Target, an SprT-like domain-containing protein from Candidatus Acetothermia bacterium: MPHRRKRLRWIKIGLARYELRWTIEGLRDGEEDGLFDPVGGTIKLHPELRDQPAEAFYVLVHELLHALIYTYGPRMSEAREEDLVTRWAMPLAEALVESGLVNLKEIKL

Starting nanobody: QVQLVESGGGLVQVGGSLRLSCVVSGSIFRSYIIGWYRQAPGKRREMVADIIGEDVAVYAGSVKGRFTISRDNAKKTSYLQMNNVKPEDTGVYYCRLVSPGRYWGQGTQVTVSS

The predicted pose of the binder on its target:
């Protein structure tokens, strides 16, 4: 019997829907744990993170920040965007988990 | 360029304690989750502990209550305090940084003897 569990299959941002996928497709081997792919309509997480909810959640927050910038701006260079997202992802993830608003043991990814 | 160096491994008696350190050189240490993993011979590498920011720690069930992860952002260092060690804690311990990349240290051996 296949494992049945409630989990998020896609994330709506603005008018777009992004499938959350566990895949290495399009990830640079040895360099990336996640990717926001607006053309393919996906947010990708490295499959090794399936059993690492803290790491998976942090990577998801990182990619969601890219999706927000893509949808709402402002426009910026790729280097500037990555710097900003990297600086914000950790404190945002920490605030959500530390406050109890996100429970890592109950998160469905 | 980012490099991670683990230290503090060695021989420890069952029931004893050991503290591992992971020093990170290069970029923005505070922006990362720090994870500790271990690998025994012939076994898959397994997560031991992750720390988000300063205070949010997650542990594997097998080490909860015995191990404590911490970080010191000023020293760009994570610590894994191992208390009440057991033979199954024997293995090579690795630290890693999560996002923007997949960075691992070289590992430090911990051997628990009776």
């Amino acid at each position: 019997m296949p494992h049945r569990r409630k989990r998020l299959r896609w994330i709506k941002i603005g008018l777009a829907r992004y499938e959350l996928r566990w895949t290495i497709e399009g990830l640079r081997d040895g360099e990336e744990d996640g990717l926001f792919d607006p053309v393919g309509g996906t947010i990708k997480l490295h499959p090794e993170l399936r059993d690492q909810p803290a790491e998976a959640f942090y990577v998801l927050v990182h990619e969601l920040l890219h999706a927000l910038i893509y949808t709402y701006g402002p426009r910026m260079s790729e280097a500037r965007e990555e710097d900003l997202v990297t600086r914000w992802a950790m404190p945002l993830a920490e605030a959500l988990v530390e406050s109890g608003l996100v429970n890592l043991k109950e998160i469905k990814l | 360029q980012v490099q991670l160096v683990e230290s503090g491994g060695g021989l420890v008696q069952v029931g004893g304690s050991l503290r591992l350190s992971c020093v990170v050189s290069g970029s923005i240490f505070r922006s990362y989750i720090i994870g500790w993993y271990r690998q025994a011979p012939g076994k898959r590498r397994e997560m031991v502990a992750d720390i988000i920011g300063e205070d949010v720690a997650v542990y594997a069930g097998s080490v909860k209550g015995r191990f404590t992860i911490s970080r010191d952002n000023a020293k760009k260092t994570s610590y894994l305090q191992m208390n009440n060690v057991k033979p199954e804690d024997t293995g090579v311990y690795y630290c890693r940084l999560v996002s923007p990349g997949r960075y691992w240290g070289q590992g430090t051996q911990v051997t628990v003897s009776s």

The site combined an acidic target loop around E31 and D33 with helical surfaces carrying E55, Y58, M90 and E94. The nanobody's CDR3 met the loop, CDR1 lay against Y58 and M90, and CDR2 reached E94. All structures and binding effects here were predicted by computer, not measured. Numbering is sequential along each chain.

## Mutant 1: D50I, V58G, S99T

D50->I, V58->G and S99->T together placed the binder below the starting design in predicted affinity. Framework-adjacent D50 in CDR2 had sat close to the target's similarly charged E55, V58 had grazed the target, and S99 in CDR3 had made a backbone hydrogen bond to target D33. No reliable pose emerged to show what went wrong, and the start remained the current lead.

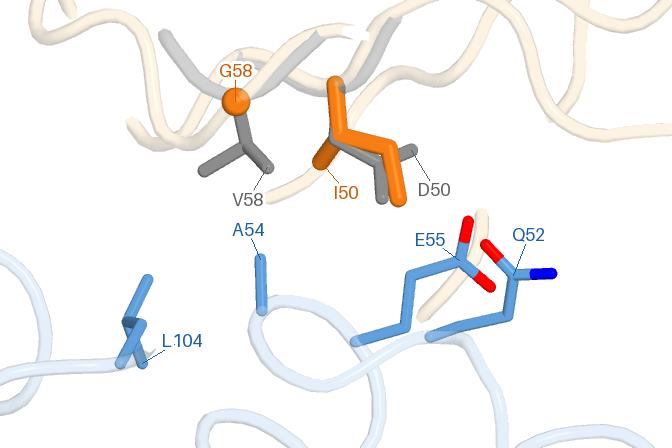
D50->I and V58->G overlaid on the earlier pose near target A54, E55 and L104, with old side chains gray, new ones orange and target residues blue. These views use one predicted model apiece and draw its polar contacts as dashes; a bond that most other predictions lack is treated as absent in the text.

## Mutant 2: D55T

The D55->T substitution in CDR2 greatly enhanced predicted affinity. Aspartate had only brushed target E94, whereas threonine made two kinds of hydrogen bond to it, one involving backbone. Replacing a negative charge with a hydroxyl probably suited this acidic neighbor. This became the current lead.

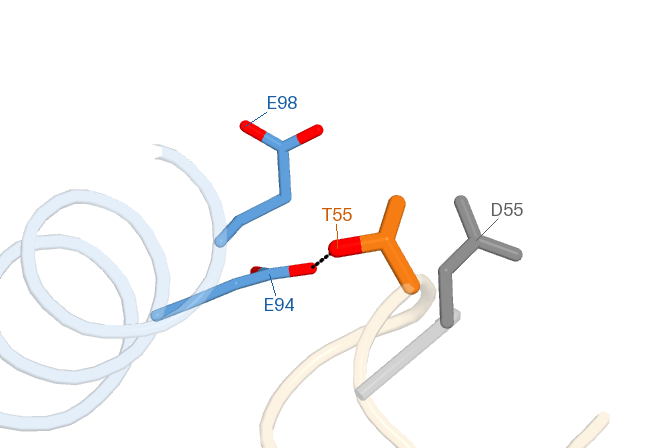
D55->T beside target E94 and E98.

## Mutant 3: V98L

With V98->L in CDR3, modelled affinity fell sharply. Valine had rested on target E55, while leucine reached target D33 and V59 instead. Binder Y37 also lost its packing on E55, suggesting that the longer side chain disturbed the local fit.

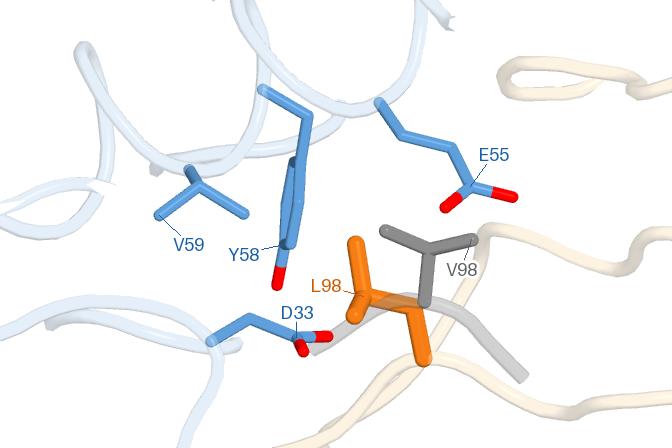
V98->L among target D33, E55, Y58 and V59.

## Mutant 4: V98L, S99R, G101E

After V98->L, S99->R and G101->E, the binder showed a large predicted loss against the current lead. Leucine touched more of the target, R99 stayed peripheral, and E101 formed a salt bridge with target R28. However, binder R102 lost packing on target E31 and E32. The added contacts did not rescue a design containing L98.

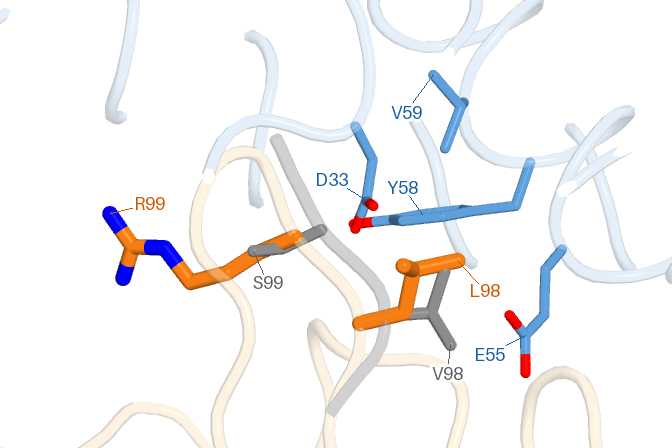
V98->L and S99->R near target D33, E55, Y58 and V59.

## Mutant 5: I52F

I52->F in CDR2 disfavored binding in the model. The ring kept target M90 and A93 and reached F57, Y58, V97 and L104, but gave up isoleucine's contacts with A54 and E94. Wider hydrophobic contact was apparently not enough in this setting.

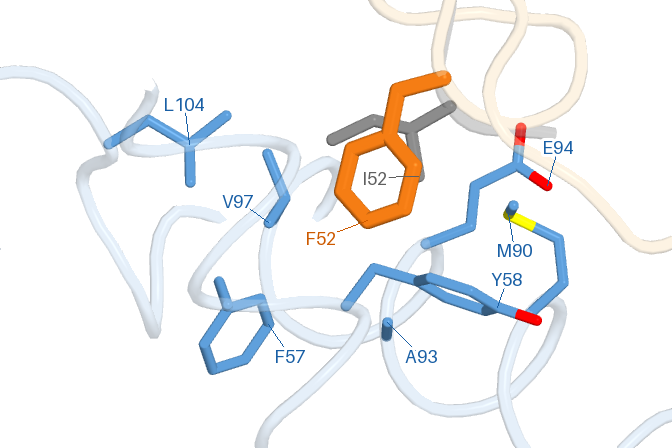
I52->F among target F57, Y58, M90, A93, E94, V97 and L104.

## Mutant 6: G53Y

G53->Y put the binder far below the current lead in computed affinity. This CDR2 glycine had lain just off target M90 and E94. Tyrosine may have been too bulky there, though the mutant gave no dependable pose to check.

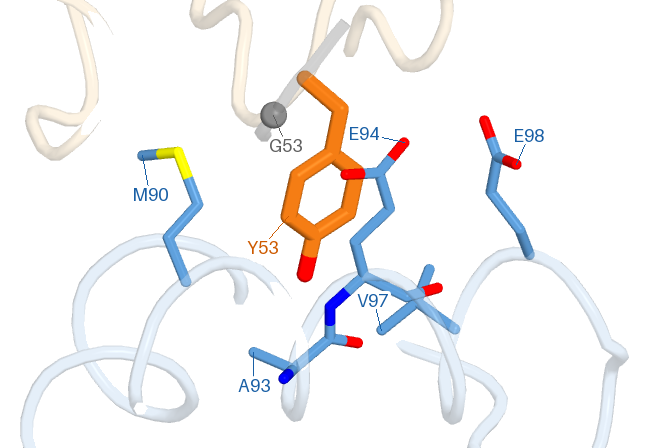
G53->Y near target M90, E94 and E98.

## Mutant 7: P100Y

The P100->Y substitution in CDR3 strongly reduced predicted affinity. Proline had leaned on target H62. A large ring may not have fitted there, but the mutant's placement was too uncertain to tell.

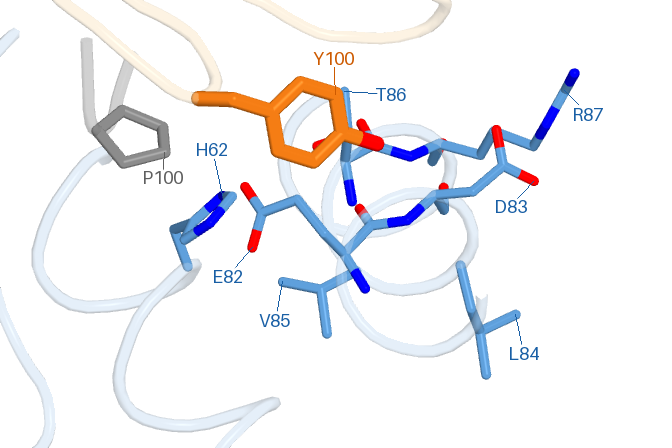
P100->Y overlaid on the earlier pose near target H62, E82 and T86.

## Mutant 8: S31A, G53S, R102V

When S31->A, G53->S and R102->V went in, modelled affinity fell. The binder shifted, and although S53 met target E98, A31 in CDR1 lost serine's backbone hydrogen bond to target Y58. V102 in CDR3 kept none of arginine's contacts, including salt bridges with target D33 and E48. That loss was a plausible cause, but this mutant did not isolate it.

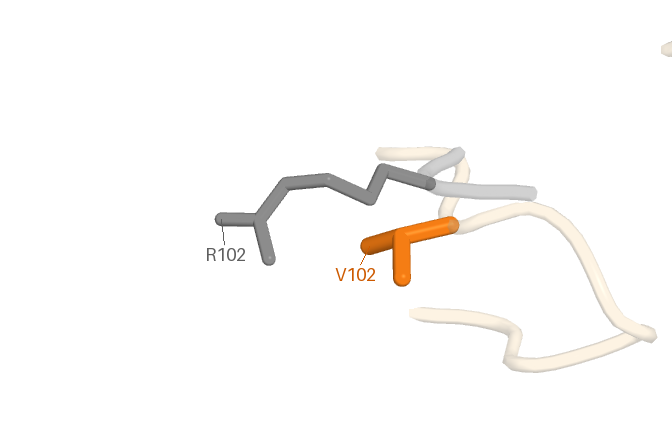
R102->V, with the old binder overlaid on the new pose and no target residue near enough to draw.

## Mutant 9: G53S

After G53->S alone, predicted affinity was far below the current lead's. Serine packed against target E94 and hydrogen-bonded to E98, while binder E54 and T55 lost their hydrogen bonds to E94. Leaving that glutamate without those partners probably cost more than the new bond supplied.

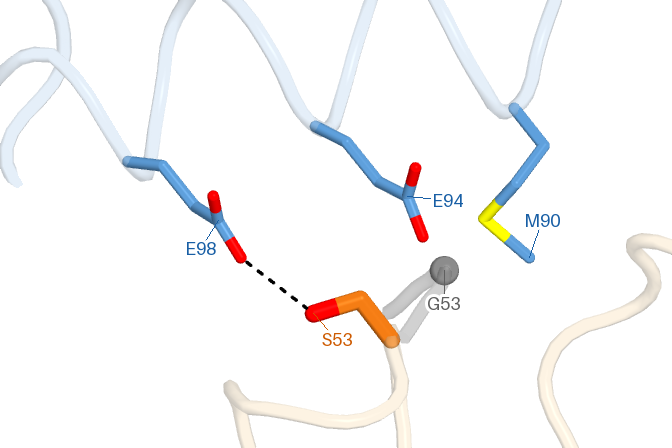
G53->S beside target M90, E94 and E98.

## Mutant 10: R102N

R102->N strongly disfavored binding in the prediction, and no trustworthy pose remained. Arginine had lain along target G30 to D33, bonded to the E31 backbone and paired with D33 and E48. Short, neutral asparagine presumably lacked the reach and charge for this acidic patch.

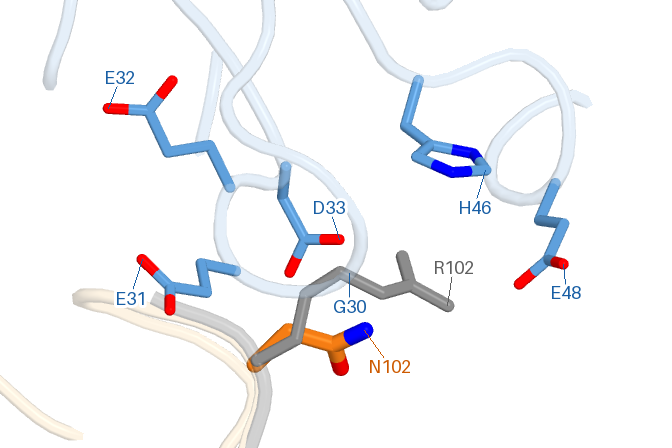
R102->N overlaid on the earlier pose near target E31, D33, H46 and E48.

## Mutant 11: I52F, G53S, G101R

I52->F, G53->S and G101->R together placed the binder above the current lead in predicted affinity. This time F52 kept isoleucine's contacts with target A54, M90, A93 and E94, and S53 took over hydrogen bonding to E94 from binder E54 and T55. R101 sat near the target's positive R28, which offered no obvious benefit.

The first two mutations had each lost alone, so context mattered, but G101->R was never tested separately and credit cannot be divided. All three were carried forward.

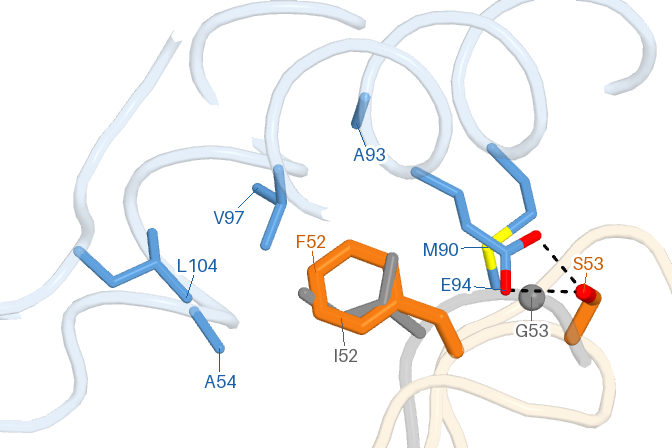
I52->F and G53->S near target A54, M90, A93 and E94.

## Mutant 12: D50R, F52M, E54Y

The D50->R, F52->M and E54->Y substitutions in CDR2 greatly reduced computed affinity. Arginine might have complemented target E55, but the mutant also gave up the ring lying on target M90 and A93. Binder E54 had lacked any steady contact. Without a credible pose, the cause stayed unresolved.

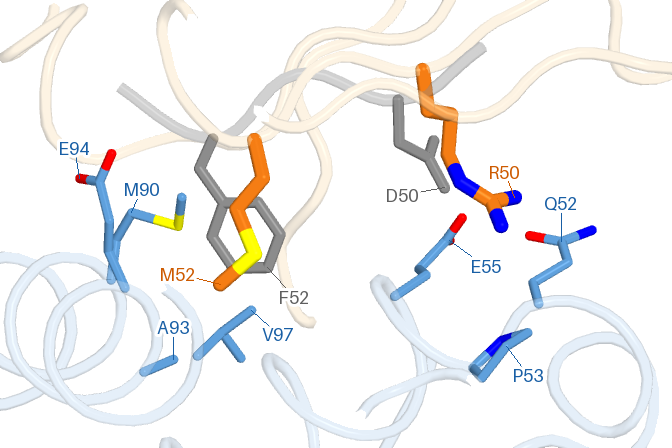
F52->M and D50->R near target E55, M90, A93 and E94.

## Mutant 13: F52P

With F52->P in the binder, predicted affinity dropped steeply and the pose became uncertain. Proline probably could not cover target A54, M90 and A93 as phenylalanine had, and it may have distorted the CDR2 backbone.

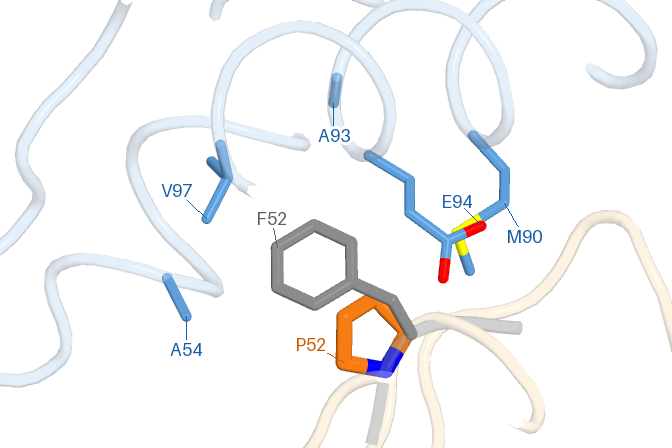
F52->P overlaid on the earlier pose near target A54, M90, A93 and E94.

## Mutant 14: R101Y

After R101->Y, the binder showed a large modelled loss in affinity. Tyrosine removed the like-charge pairing with target R28 and touched E82, but backbone hydrogen bonds from binder S53 to target E94 and binder S99 to target D33 disappeared. Arginine may have suited the largely acidic surroundings despite R28.

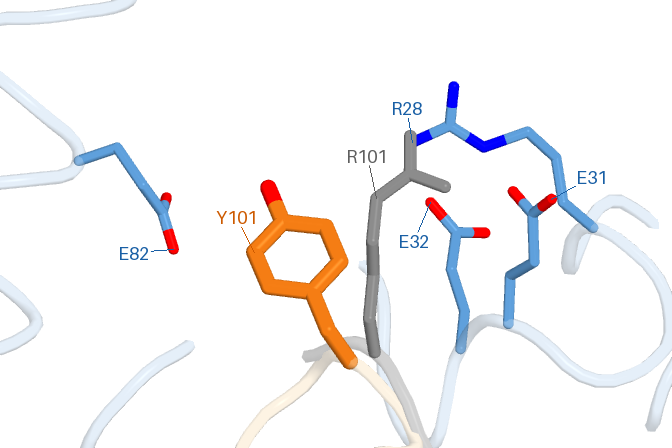
R101->Y near target R28, E31, E32 and E82.

## Mutant 15: I33T, V58M, V98Q

I33->T, V58->M and V98->Q strongly disfavored predicted binding. Binder I33 in CDR1 and V98 had both packed against target Y58, while binder V58 was marginal. Making two greasy contacts polar could explain the loss, but there was no reliable pose to confirm it.

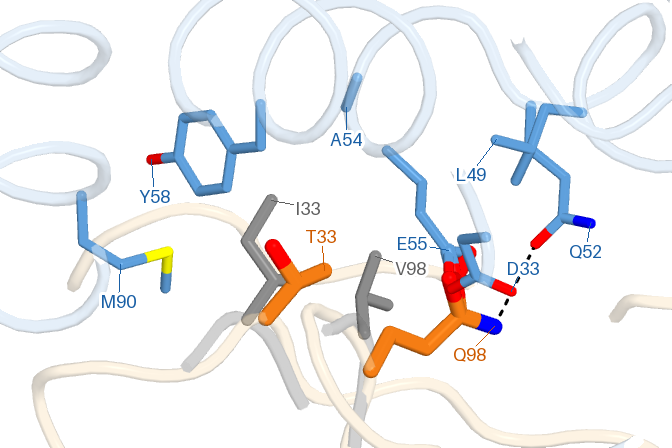
V98->Q and I33->T near target E55, Y58 and M90.

## Mutant 16: I33L

I33->L placed the binder above the current lead in computed affinity. Leucine kept target Y58 and M90 and added A54 and E55, while binder E54 regained its backbone hydrogen bond to target E94. Moving the side chain's branch outward seemingly filled the space better. This became the current lead.

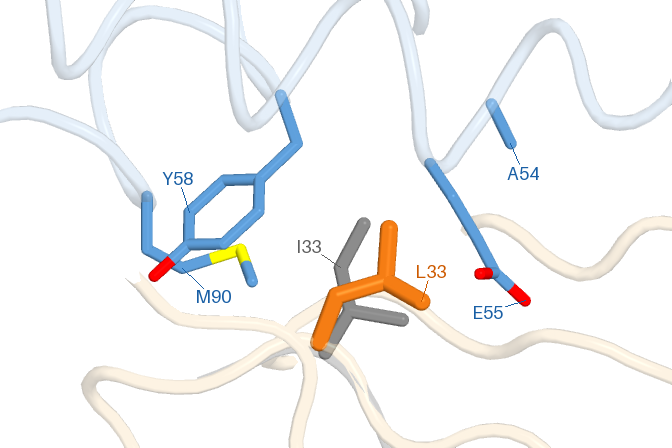
I33->L among target A54, E55, Y58 and M90.

## Mutant 17: V98L

The V98->L substitution, in this newer background, reduced predicted affinity. Leucine touched target E55 and Y58 just as valine had, but binder L33 lost target A54 and M90, and binder F52 lost target L104. Again, the extra bulk seemed to unsettle other contacts.

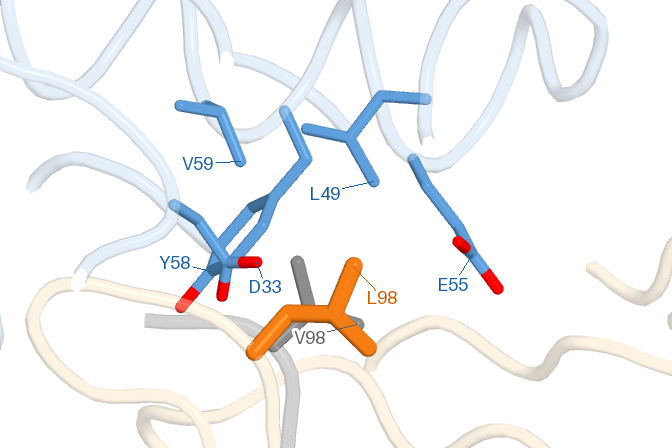
V98->L near target D33, E55, Y58 and V59.

## Mutant 18: P100L

When P100->L went in, predicted affinity roughly held. Leucine lost proline's packing on target H62 and its backbone bond with target D33. Gains elsewhere, including binder F52 on target V97 and binder S99 on target Y58, may have compensated. The current lead kept proline.

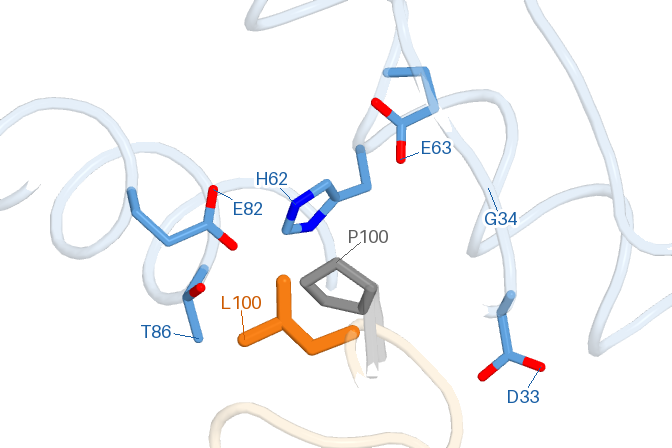
P100->L near target D33, H62 and T86.

## The overall design

Mutant 16 was the best, far ahead of the start in predicted affinity and with a confidently modelled interface. It carried I33->L, I52->F, G53->S, D55->T and G101->R.

Final nanobody: QVQLVESGGGLVQVGGSLRLSCVVSGSIFRSYLIGWYRQAPGKRREMVADIFSETVAVYAGSVKGRFTISRDNAKKTSYLQMNNVKPEDTGVYYCRLVSPRRYWGQGTQVTVSS

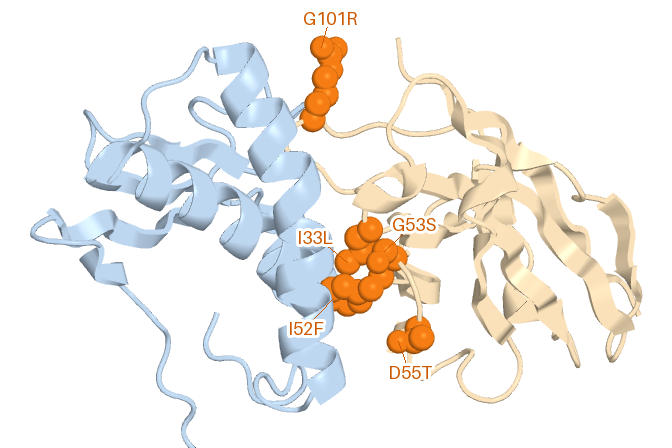
The whole final complex, with the target pale blue, the binder pale orange and side chains that differ from the start as orange spheres.

The predictions favored a snug hydrophobic center against target A54, Y58, M90 and A93: leucine at binder position 33, compact valine at 98, and phenylalanine at 52 when accompanied by S53 and R101. Around target E94, they favored CDR2 hydrogen bonds, with threonine in place of aspartate at 55 and a small residue at 53.

The target's acidic residues were best met by arginines. Binder R102 bridged target D33 and E48, and binder R101 paired with target E31 in the final model. Binder R96 bridged target D33 and E55, though it was never varied.

The predictions argued against leucine at binder position 98, proline at 52, tyrosine at 53, 100 or 101, and giving up R102. New contacts tended not to pay when they displaced established ones, particularly the hydrogen bonds to target E94.